Researcher: The target is the SseB protein N-terminal domain-containing protein from Vagococcus: MLFKSLKEKSNTSNPTEILAYLKEQSIQDYNGYLLFNLDHKEETFFKNLSFLADESTWTKEDLDGQVLIAQTIDNDYLFATESSVTIIPYSFNKQDSEIFDLPIWDFLIAFEENTLKTSILALN

The starting nanobody, numbered sequentially along its chain, is: EVQLVESGGGLVQPGRSLTLSCAASGFLLIYYMQGWYRQAPGKQRELVAAIFGSWTKYADSVKGRFTISRDNAKNSIYLQMNSLRPEDTALYYCAAFEMGTGDTYWGQGTQVTVSS

The predicted pose of the binder on its target:
């Protein structure tokens, strides 16, 4: 299991450190579905959010302290803290989003093992 | 090269209808989110409608009057505008968000003028 091994070796739950570690290990994606090469993607996320924004969408302030860690090929966005992962679909609506109280590695392991209870992400 | 070309704008009387078209070249629109935006003189650009798969979103000011649709065979999206009002007067833009790269593509716009 890829993420289980990476968790043991990296010894971190910090989103920025995890992204740096994945880059160091030359891991750009998981099965072509979760994309970790996020250059300029956070900037683009907020640009497109501003075009769809209303009272039901996330705001820039709502996402303070969260780091974009992955994007799916279906335009889902994964934001994380050290202890949580939030899946934001392309509607940018809070009501369409899912929040998991899991550190990033545990979230990724659950996805890899098909034990993550999500209606947004496709099965592994 | 990805290009989006709007057409169908024009001068119409209040209460009439217009259909805007946006044809894409270089990429298949089915893999992108698309939208119609408008900008009236002296105002900021605003979202009119967006579409991806079966999901759609409309600005409150156009709900019930405007309908966004997509024709995958023609690689095009449309905006059906019914019961047009003078405040719908604007330059209308088509846009697409490319999956996987984050790039956004814009057309040059088509003018809609609603006046008697």
């Amino acid at each position: 299991m890829l993420f289980k091994s990476l968790k043991e070796k990296s010894n971190t739950s910090n989103p920025t450190e995890i992204l740096a570690y994945l880059k160091e290990q030359s891991i750009q994606d998981y099965n072509g579905y979760l994309l970790f090469n996020l250059d300029h993607k956070e900037e683009t996320f907020f640009k497109n959010l501003s075009f769809l924004a209303d009272e039901s969408t996330w705001t820039k302030e709502d996402l303070d302290g969260q780091v974009l860690i992955a994007q799916t090929i279906d335009n889902d966005y994964l934001f994380a803290t050290e202890s949580s992962v939030t899946i934001i679909p392309y509607s940018f609506n809070k009501q369409d989003s899912e929040i998991f109280d899991l550190p990033i590695w545990d979230f990724l392991i659950a996805f890899e093992e098909n034990t993550l209870k999500t209606s947004i992400l496709a099965l592994n | 090269e990805v290009q989006l070309v709007e057409s169908g704008g024009g001068l119409v009387q209040p209460g009439r209808s217009l259909t805007l078209s946006c044809a894409a070249s270089g990429f298949l629109l089915i893999y992108y989110m698309q939208g119609w935006y408008r900008q009236a003189p002296g105002k900021q650009r605003e979202l009119v409608a967006a579409i991806f798969g079966s999901w759609t979103k409309y600005a409150d000011s156009v709900k019930g009057r405007f309908t966004i649709s997509r024709d995958n065979a023609k690689n095009s999206i449309y905006l059906q505008m019914n019961s047009l009002r003078p405040e719908d007067t604007a330059l209308y833009y088509c846009a697409a968000f490319e999956m996987g790269t984050g790039d956004t593509y814009w057309g040059q716009g088509t003018q809609v003028t609603v006046s008697s």

Modeller: Every structure here is predicted, and every verdict on binding is computed from those structures rather than measured.

Researcher: What happens with glutamine in place of Met99, in the nanobody's CDR3?

Modeller: That edit is predicted to impair binding. Methionine rests against the target's Asn75, whereas the mutant has no reliable placement on the target. The polar amide may be a poor substitute for a greasy side chain here.

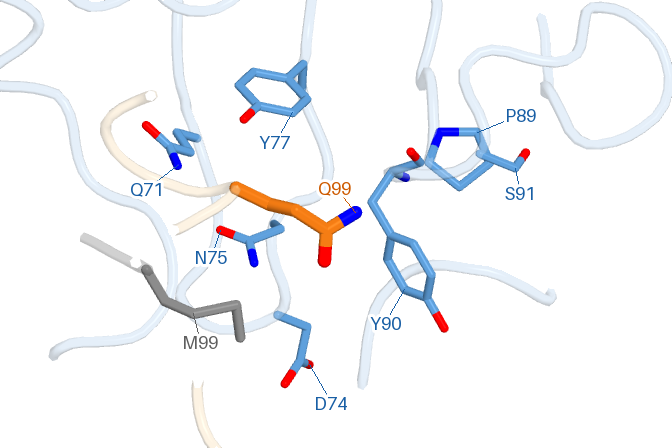
Glutamine (orange) in place of Met99 (gray), overlaid on the earlier pose, with target residues including Asn75, Tyr77 and Tyr90 in blue. Here and below, any dashes link polar atoms that lie close in one sampled model; the text follows the consensus of the predictions, so the two can differ.

Researcher: And alanine in place of Gln34, in CDR1?

Modeller: It is predicted to stabilize the complex greatly, so this mutant becomes the baseline for further edits. Neither residue makes steady contact with the target, so contacts don't explain the gain. Perhaps a small side chain fits better within the nanobody itself.

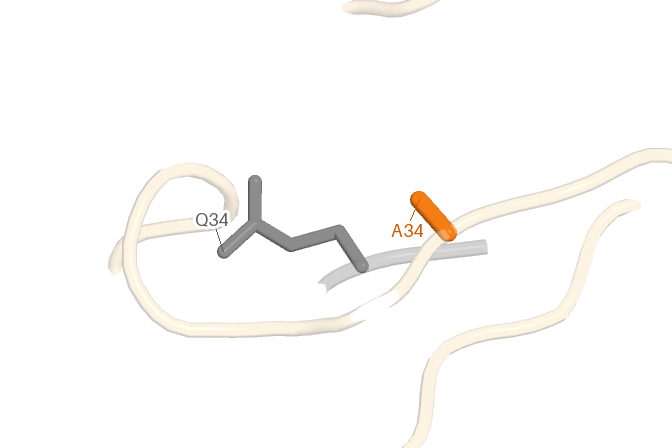
Alanine in place of Gln34, with no target residue near enough to draw.

Researcher: What about leucine in place of Ala50, valine in place of Phe97, leucine in place of Glu98 and threonine in place of Met99?

Modeller: Together they are predicted to destabilize the complex severely. In the baseline, Phe97 lies against the target's Asn48, Phe51 and Leu52, while Met99 meets the target's Asn75 and Tyr90 and hydrogen-bonds to Asn48 through its backbone. Shorter, branched replacements might not reach as far, but the mutant's pose is uncertain and no single edit can be blamed.

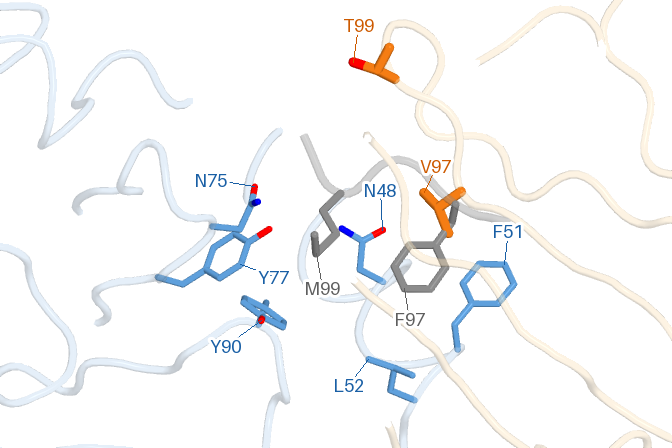
Threonine in place of Met99 and valine in place of Phe97, overlaid on the earlier pose near target Asn48, Phe51 and Asn75.

Researcher: How about tyrosine in place of Phe52, aspartate in place of Glu98 and leucine in place of Met99?

Modeller: This set is predicted to improve binding, and all three edits carry forward. In CDR2, Tyr52 keeps the contact with target Tyr90 and adds a hydrogen bond to Asn75, as its new hydroxyl allows. Leu99 retains methionine's contacts, adding packing against target Asn48 and Phe92 and a backbone hydrogen bond to Tyr77. Asp98, like glutamate, only grazes target Asn48. The credit cannot be divided among the edits.

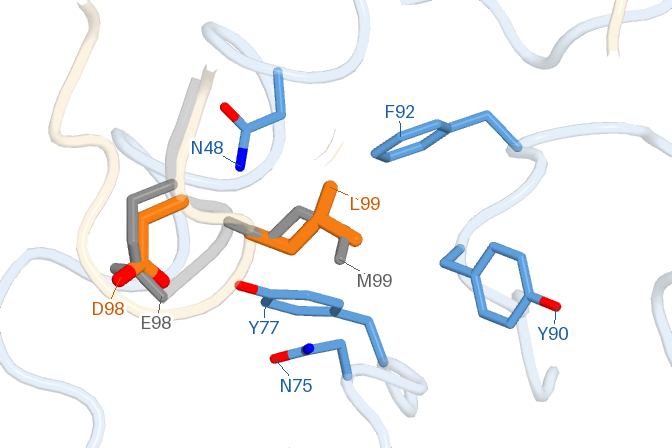
Leucine in place of Met99 and aspartate in place of Glu98, with target Asn48, Asn75, Tyr77, Tyr90 and Phe92.

Researcher: What does phenylalanine in place of Met33 do in CDR1?

Modeller: It is predicted to impair binding sharply. The ring keeps methionine's contact with target Leu52 and also reaches Tyr90, but the nanobody's Tyr52 loses its hydrogen bond to target Asn75. A rigid ring may disturb neighbours that flexible methionine accommodates.

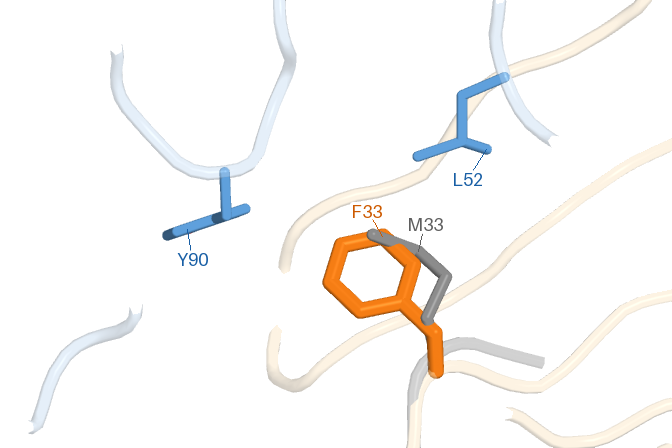
Phenylalanine in place of Met33, with target Leu52 and Tyr90.

Researcher: And leucine in place of Phe97, in CDR3?

Modeller: Leucine is predicted to stabilize the complex and joins the baseline. Phenylalanine was resting on target Phe51, and leucine meets both Phe51 and Asn48. The nanobody's Met33 and Ala95 now reach Phe51 too, and Met33 gains target Tyr90, suggesting that the surfaces nest more closely. That apparently outweighs some losses: Leu99 gives up its contacts with target Tyr77 and Tyr90, and Gly100 its backbone hydrogen bond to target Lys41.

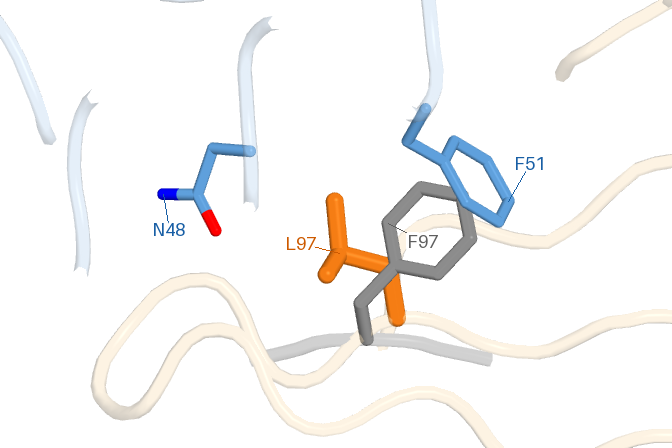
Leucine in place of Phe97, with target Asn48 and Phe51.

Researcher: What comes of glutamate in place of Asp103?

Modeller: Binding is predicted to stay about the same, so the baseline keeps aspartate. This CDR3 residue only brushes target Lys47, and glutamate, with the same charge and a longer reach, finds no lasting partner.

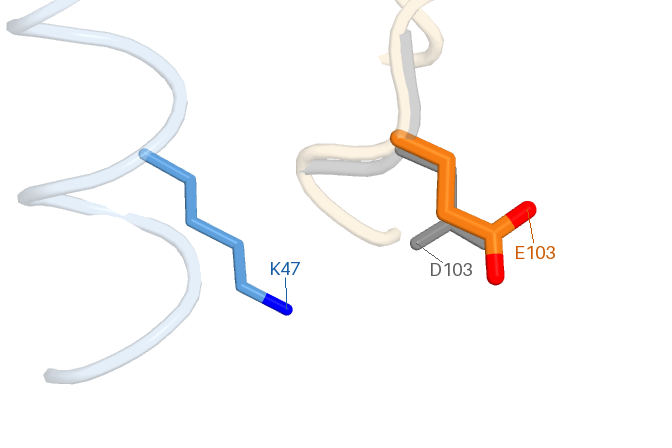
Glutamate in place of Asp103, with target Lys47.

Researcher: And methionine in place of Leu97?

Modeller: That is predicted to destabilize the complex. Methionine still touches target Asn48 and Phe51, but Met33 loses its contact with target Tyr90, and Leu99 its packing against Asn48. Leucine's branched shape may support the surrounding side chains better.

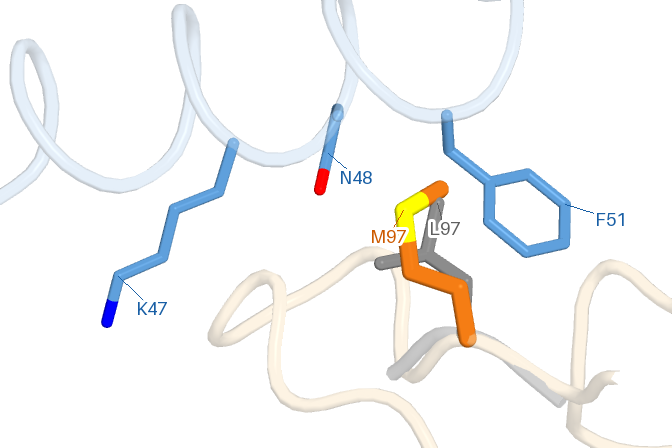
Methionine in place of Leu97, with target Lys47, Asn48 and Phe51.

Researcher: Suppose the mutant has phenylalanine in place of Met33, asparagine in place of Leu99 and serine in place of Gly102.

Modeller: The combination is predicted to impair binding badly, and no dependable pose emerges. In the baseline, Met33 fits against target Phe51, Leu52 and Tyr90, Leu99 meets target Asn48 and Asn75, and Gly102 skims a target helix. Phenylalanine at 33 was already unfavorable alone, though the other edits may contribute.

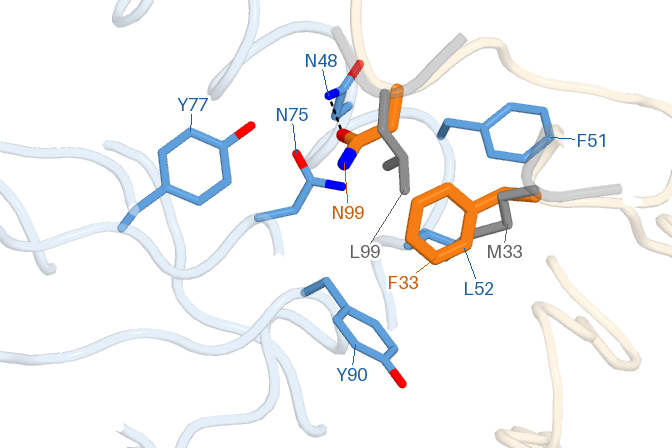
Asparagine in place of Leu99 and phenylalanine in place of Met33, with target residues including Asn48, Phe51, Leu52 and Asn75.

Researcher: What about glycine in place of Leu97?

Modeller: Glycine is predicted to destabilize the complex. Leucine's packing against target Asn48 and Phe51 dwindles to a faint touch on Phe51. The nanobody's Trp106 picks up contact with that ring, but Trp55 loses target Leu52. Removing the side chain probably leaves a poorly filled gap.

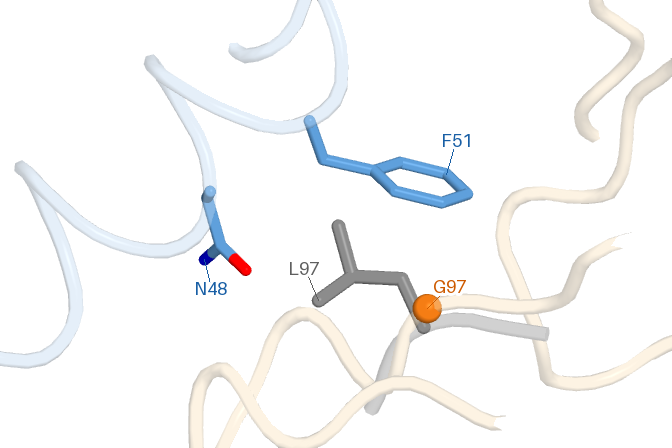
Glycine in place of Leu97, with target Asn48 and Phe51.

Researcher: And aspartate in place of Leu99?

Modeller: This edit is predicted to impair binding greatly. The backbone hydrogen bond to target Asn48 survives, and aspartate adds a hydrogen bond to Asn75, but leucine's packing against both disappears. The new bond probably cannot repay that loss and the cost of drawing a charge out of water.

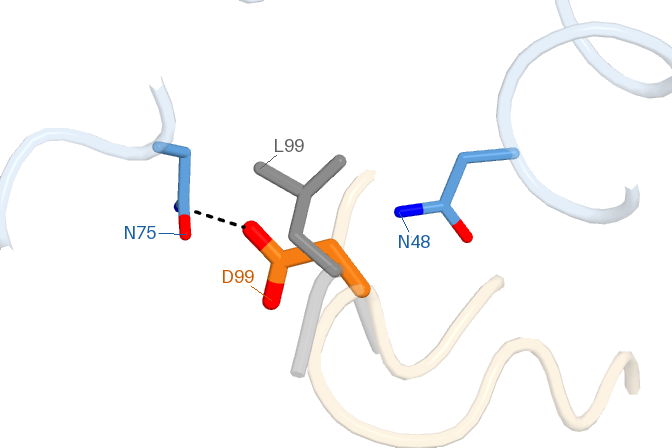
Aspartate in place of Leu99, with target Asn48 and Asn75.

Researcher: How does a mutant fare with tryptophan in place of Ala34, asparagine in place of Trp55 and valine in place of Ala95?

Modeller: Those edits are predicted to destabilize the complex heavily, leaving its arrangement uncertain. The baseline's Trp55 spreads across target Leu52, Tyr90 and Ser91, a surface asparagine could hardly cover. Ala95 sits against target Phe51 and Ala34 just reaches it, so larger residues might crowd that area. These possible causes cannot be separated.

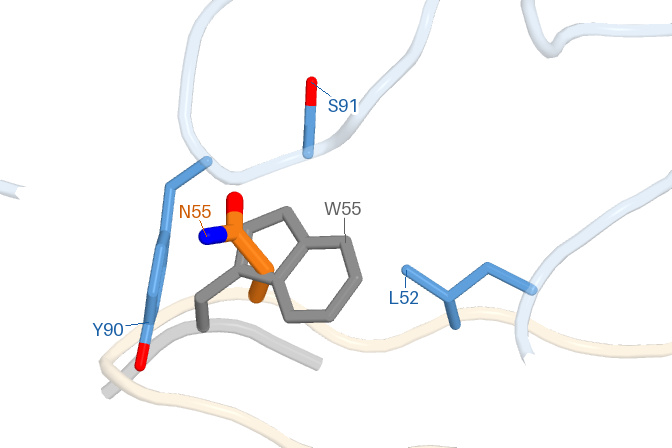
Asparagine in place of Trp55, with target Leu52, Tyr90 and Ser91.

Researcher: What does glutamine in place of Lys57 do in CDR2?

Modeller: It is predicted to impair binding. Lysine forms a salt bridge with target Asp54 and a hydrogen bond to the backbone of Leu52. Glutamine loses both and merely grazes target Asn93, which suggests that lysine's charge and reach matter.

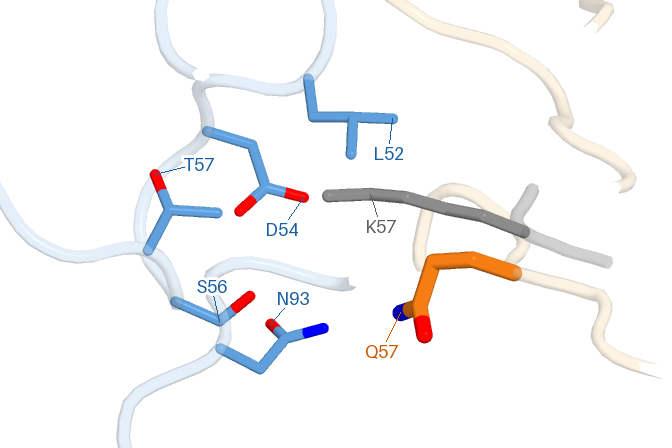
Glutamine in place of Lys57, with target residues including Leu52, Asp54 and Asn93.

Researcher: Consider phenylalanine in place of Ala50, tryptophan in place of Leu97, serine in place of Asp98 and histidine in place of Gly102.

Modeller: As a group they are predicted to destabilize the complex severely. In the baseline, Leu97 fits against target Asn48 and Phe51, while the other three touch the target only lightly. Three edits introduce bulky rings, so crowding is plausible, but there is no trustworthy pose to confirm it.

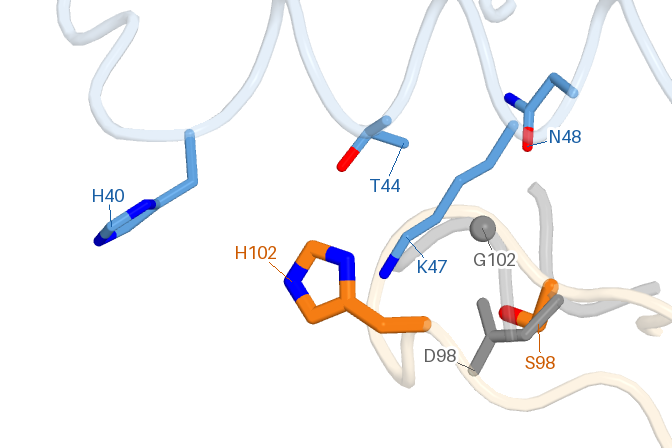
Histidine in place of Gly102 and serine in place of Asp98, overlaid on the earlier pose near target His40, Thr44, Lys47 and Asn48.

Researcher: What about serine in place of Ala34, methionine in place of Leu99, serine in place of Gly100 and valine in place of Thr104?

Modeller: These are predicted to improve binding, and all four enter the baseline. Met99 keeps leucine's contacts with target Asn48 and Asn75, both serines remain marginal contacts, and Met33 loses target Tyr90. Val104 lies against target Phe51 as threonine did, and a methyl may suit that ring better than a hydroxyl. Still, the contacts offer no clear explanation, and no edit is isolated.

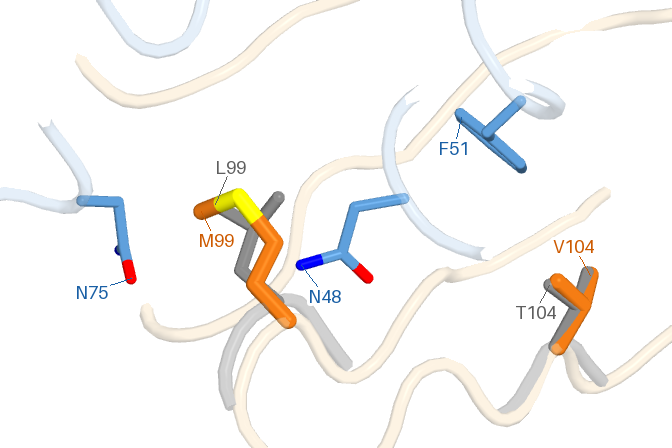
Methionine in place of Leu99 and valine in place of Thr104, with target Asn48, Phe51 and Asn75.

Researcher: And aspartate in place of the nanobody's Ser54?

Modeller: Predicted binding is essentially unchanged, and serine stays. Neither residue holds a contact with the target from this CDR2 position, so the added charge seems to have little to act on.

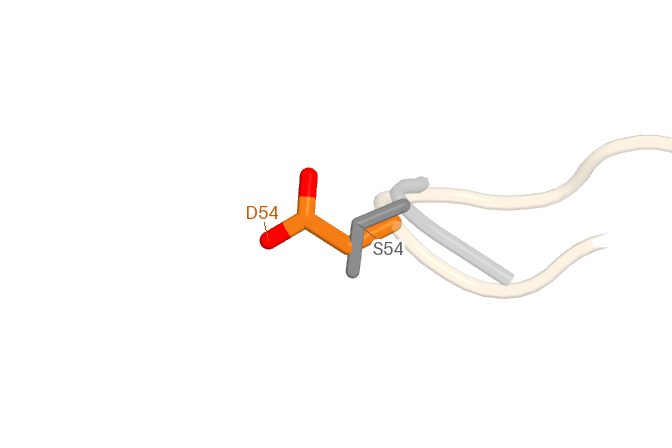
Aspartate in place of Ser54, with no target residue near enough to draw.

Researcher: What happens with serine in place of Ala50, tryptophan in place of Leu97 and tyrosine in place of Gly102?

Modeller: The trio is predicted to impair binding greatly, and the mutant cannot be placed with confidence. The baseline's Ala50 brushes target Leu52, while Leu97 and Gly102 face the target's helical residues from Thr44 to Phe51. Large aromatics may not fit there, although none of these edits appears alone.

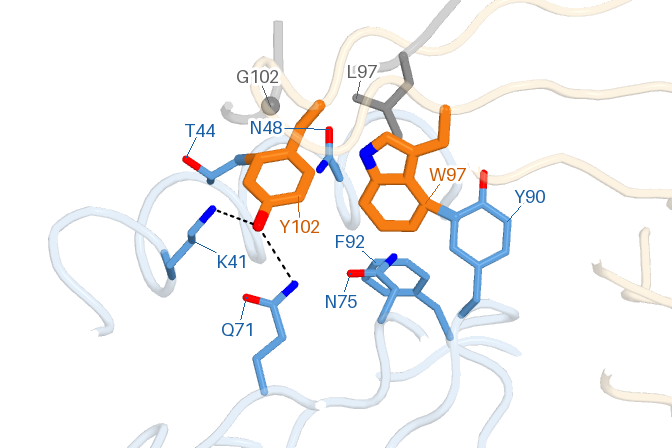
Tyrosine in place of Gly102 and tryptophan in place of Leu97, with target residues including Thr44, Asn48, Asn75 and Tyr90.

Researcher: Which design ranks highest overall?

Modeller: The one that differs from the start by Ser34, Tyr52, Leu97, Asp98, Ser100 and Val104: EVQLVESGGGLVQPGRSLTLSCAASGFLLIYYMSGWYRQAPGKQRELVAAIYGSWTKYADSVKGRFTISRDNAKNSIYLQMNSLRPEDTALYYCAALDMSTGDVYWGQGTQVTVSS

Together these edits are predicted to improve binding greatly over the start, and the interface is modelled with confidence.

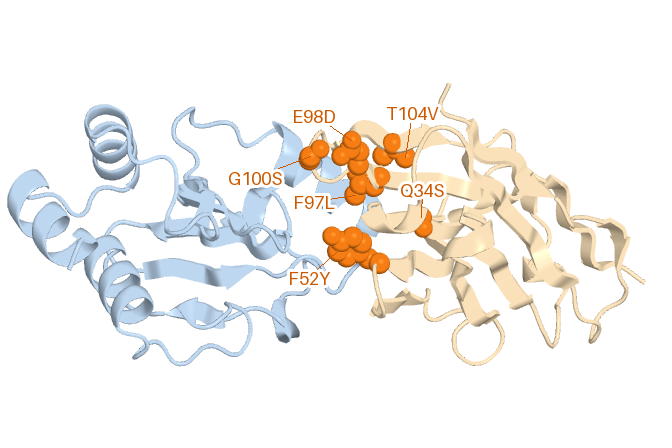
The whole final complex, with the target pale blue, the nanobody pale orange and side chains that differ from the start as orange spheres.

Researcher: So what does this target want from a binder?

Modeller: The predictions favor a close hydrophobic cover over the target's helical Phe51 and Leu52, supplied by the nanobody's Met33, Ala95, Leu97 and Val104, with framework Tyr37 and Leu47. At 97, leucine is preferred to phenylalanine, methionine or glycine. Position 99 suits methionine or leucine, lying against target Asn48 and Asn75 with a backbone hydrogen bond to Asn48.

In CDR2, they favor the aromatic Tyr52 and Trp55 against target Tyr90, a hydrogen bond from Tyr52 to target Asn75, and positively charged Lys57 opposite target Asp54. Nanobody position 34 does best when small, although it scarcely meets the target. The predictions argue against phenylalanine at 33, polar or charged residues at 99 and losing the lysine at 57. Bulky residues at 50 and 102 also look risky, though that evidence comes only from combined edits.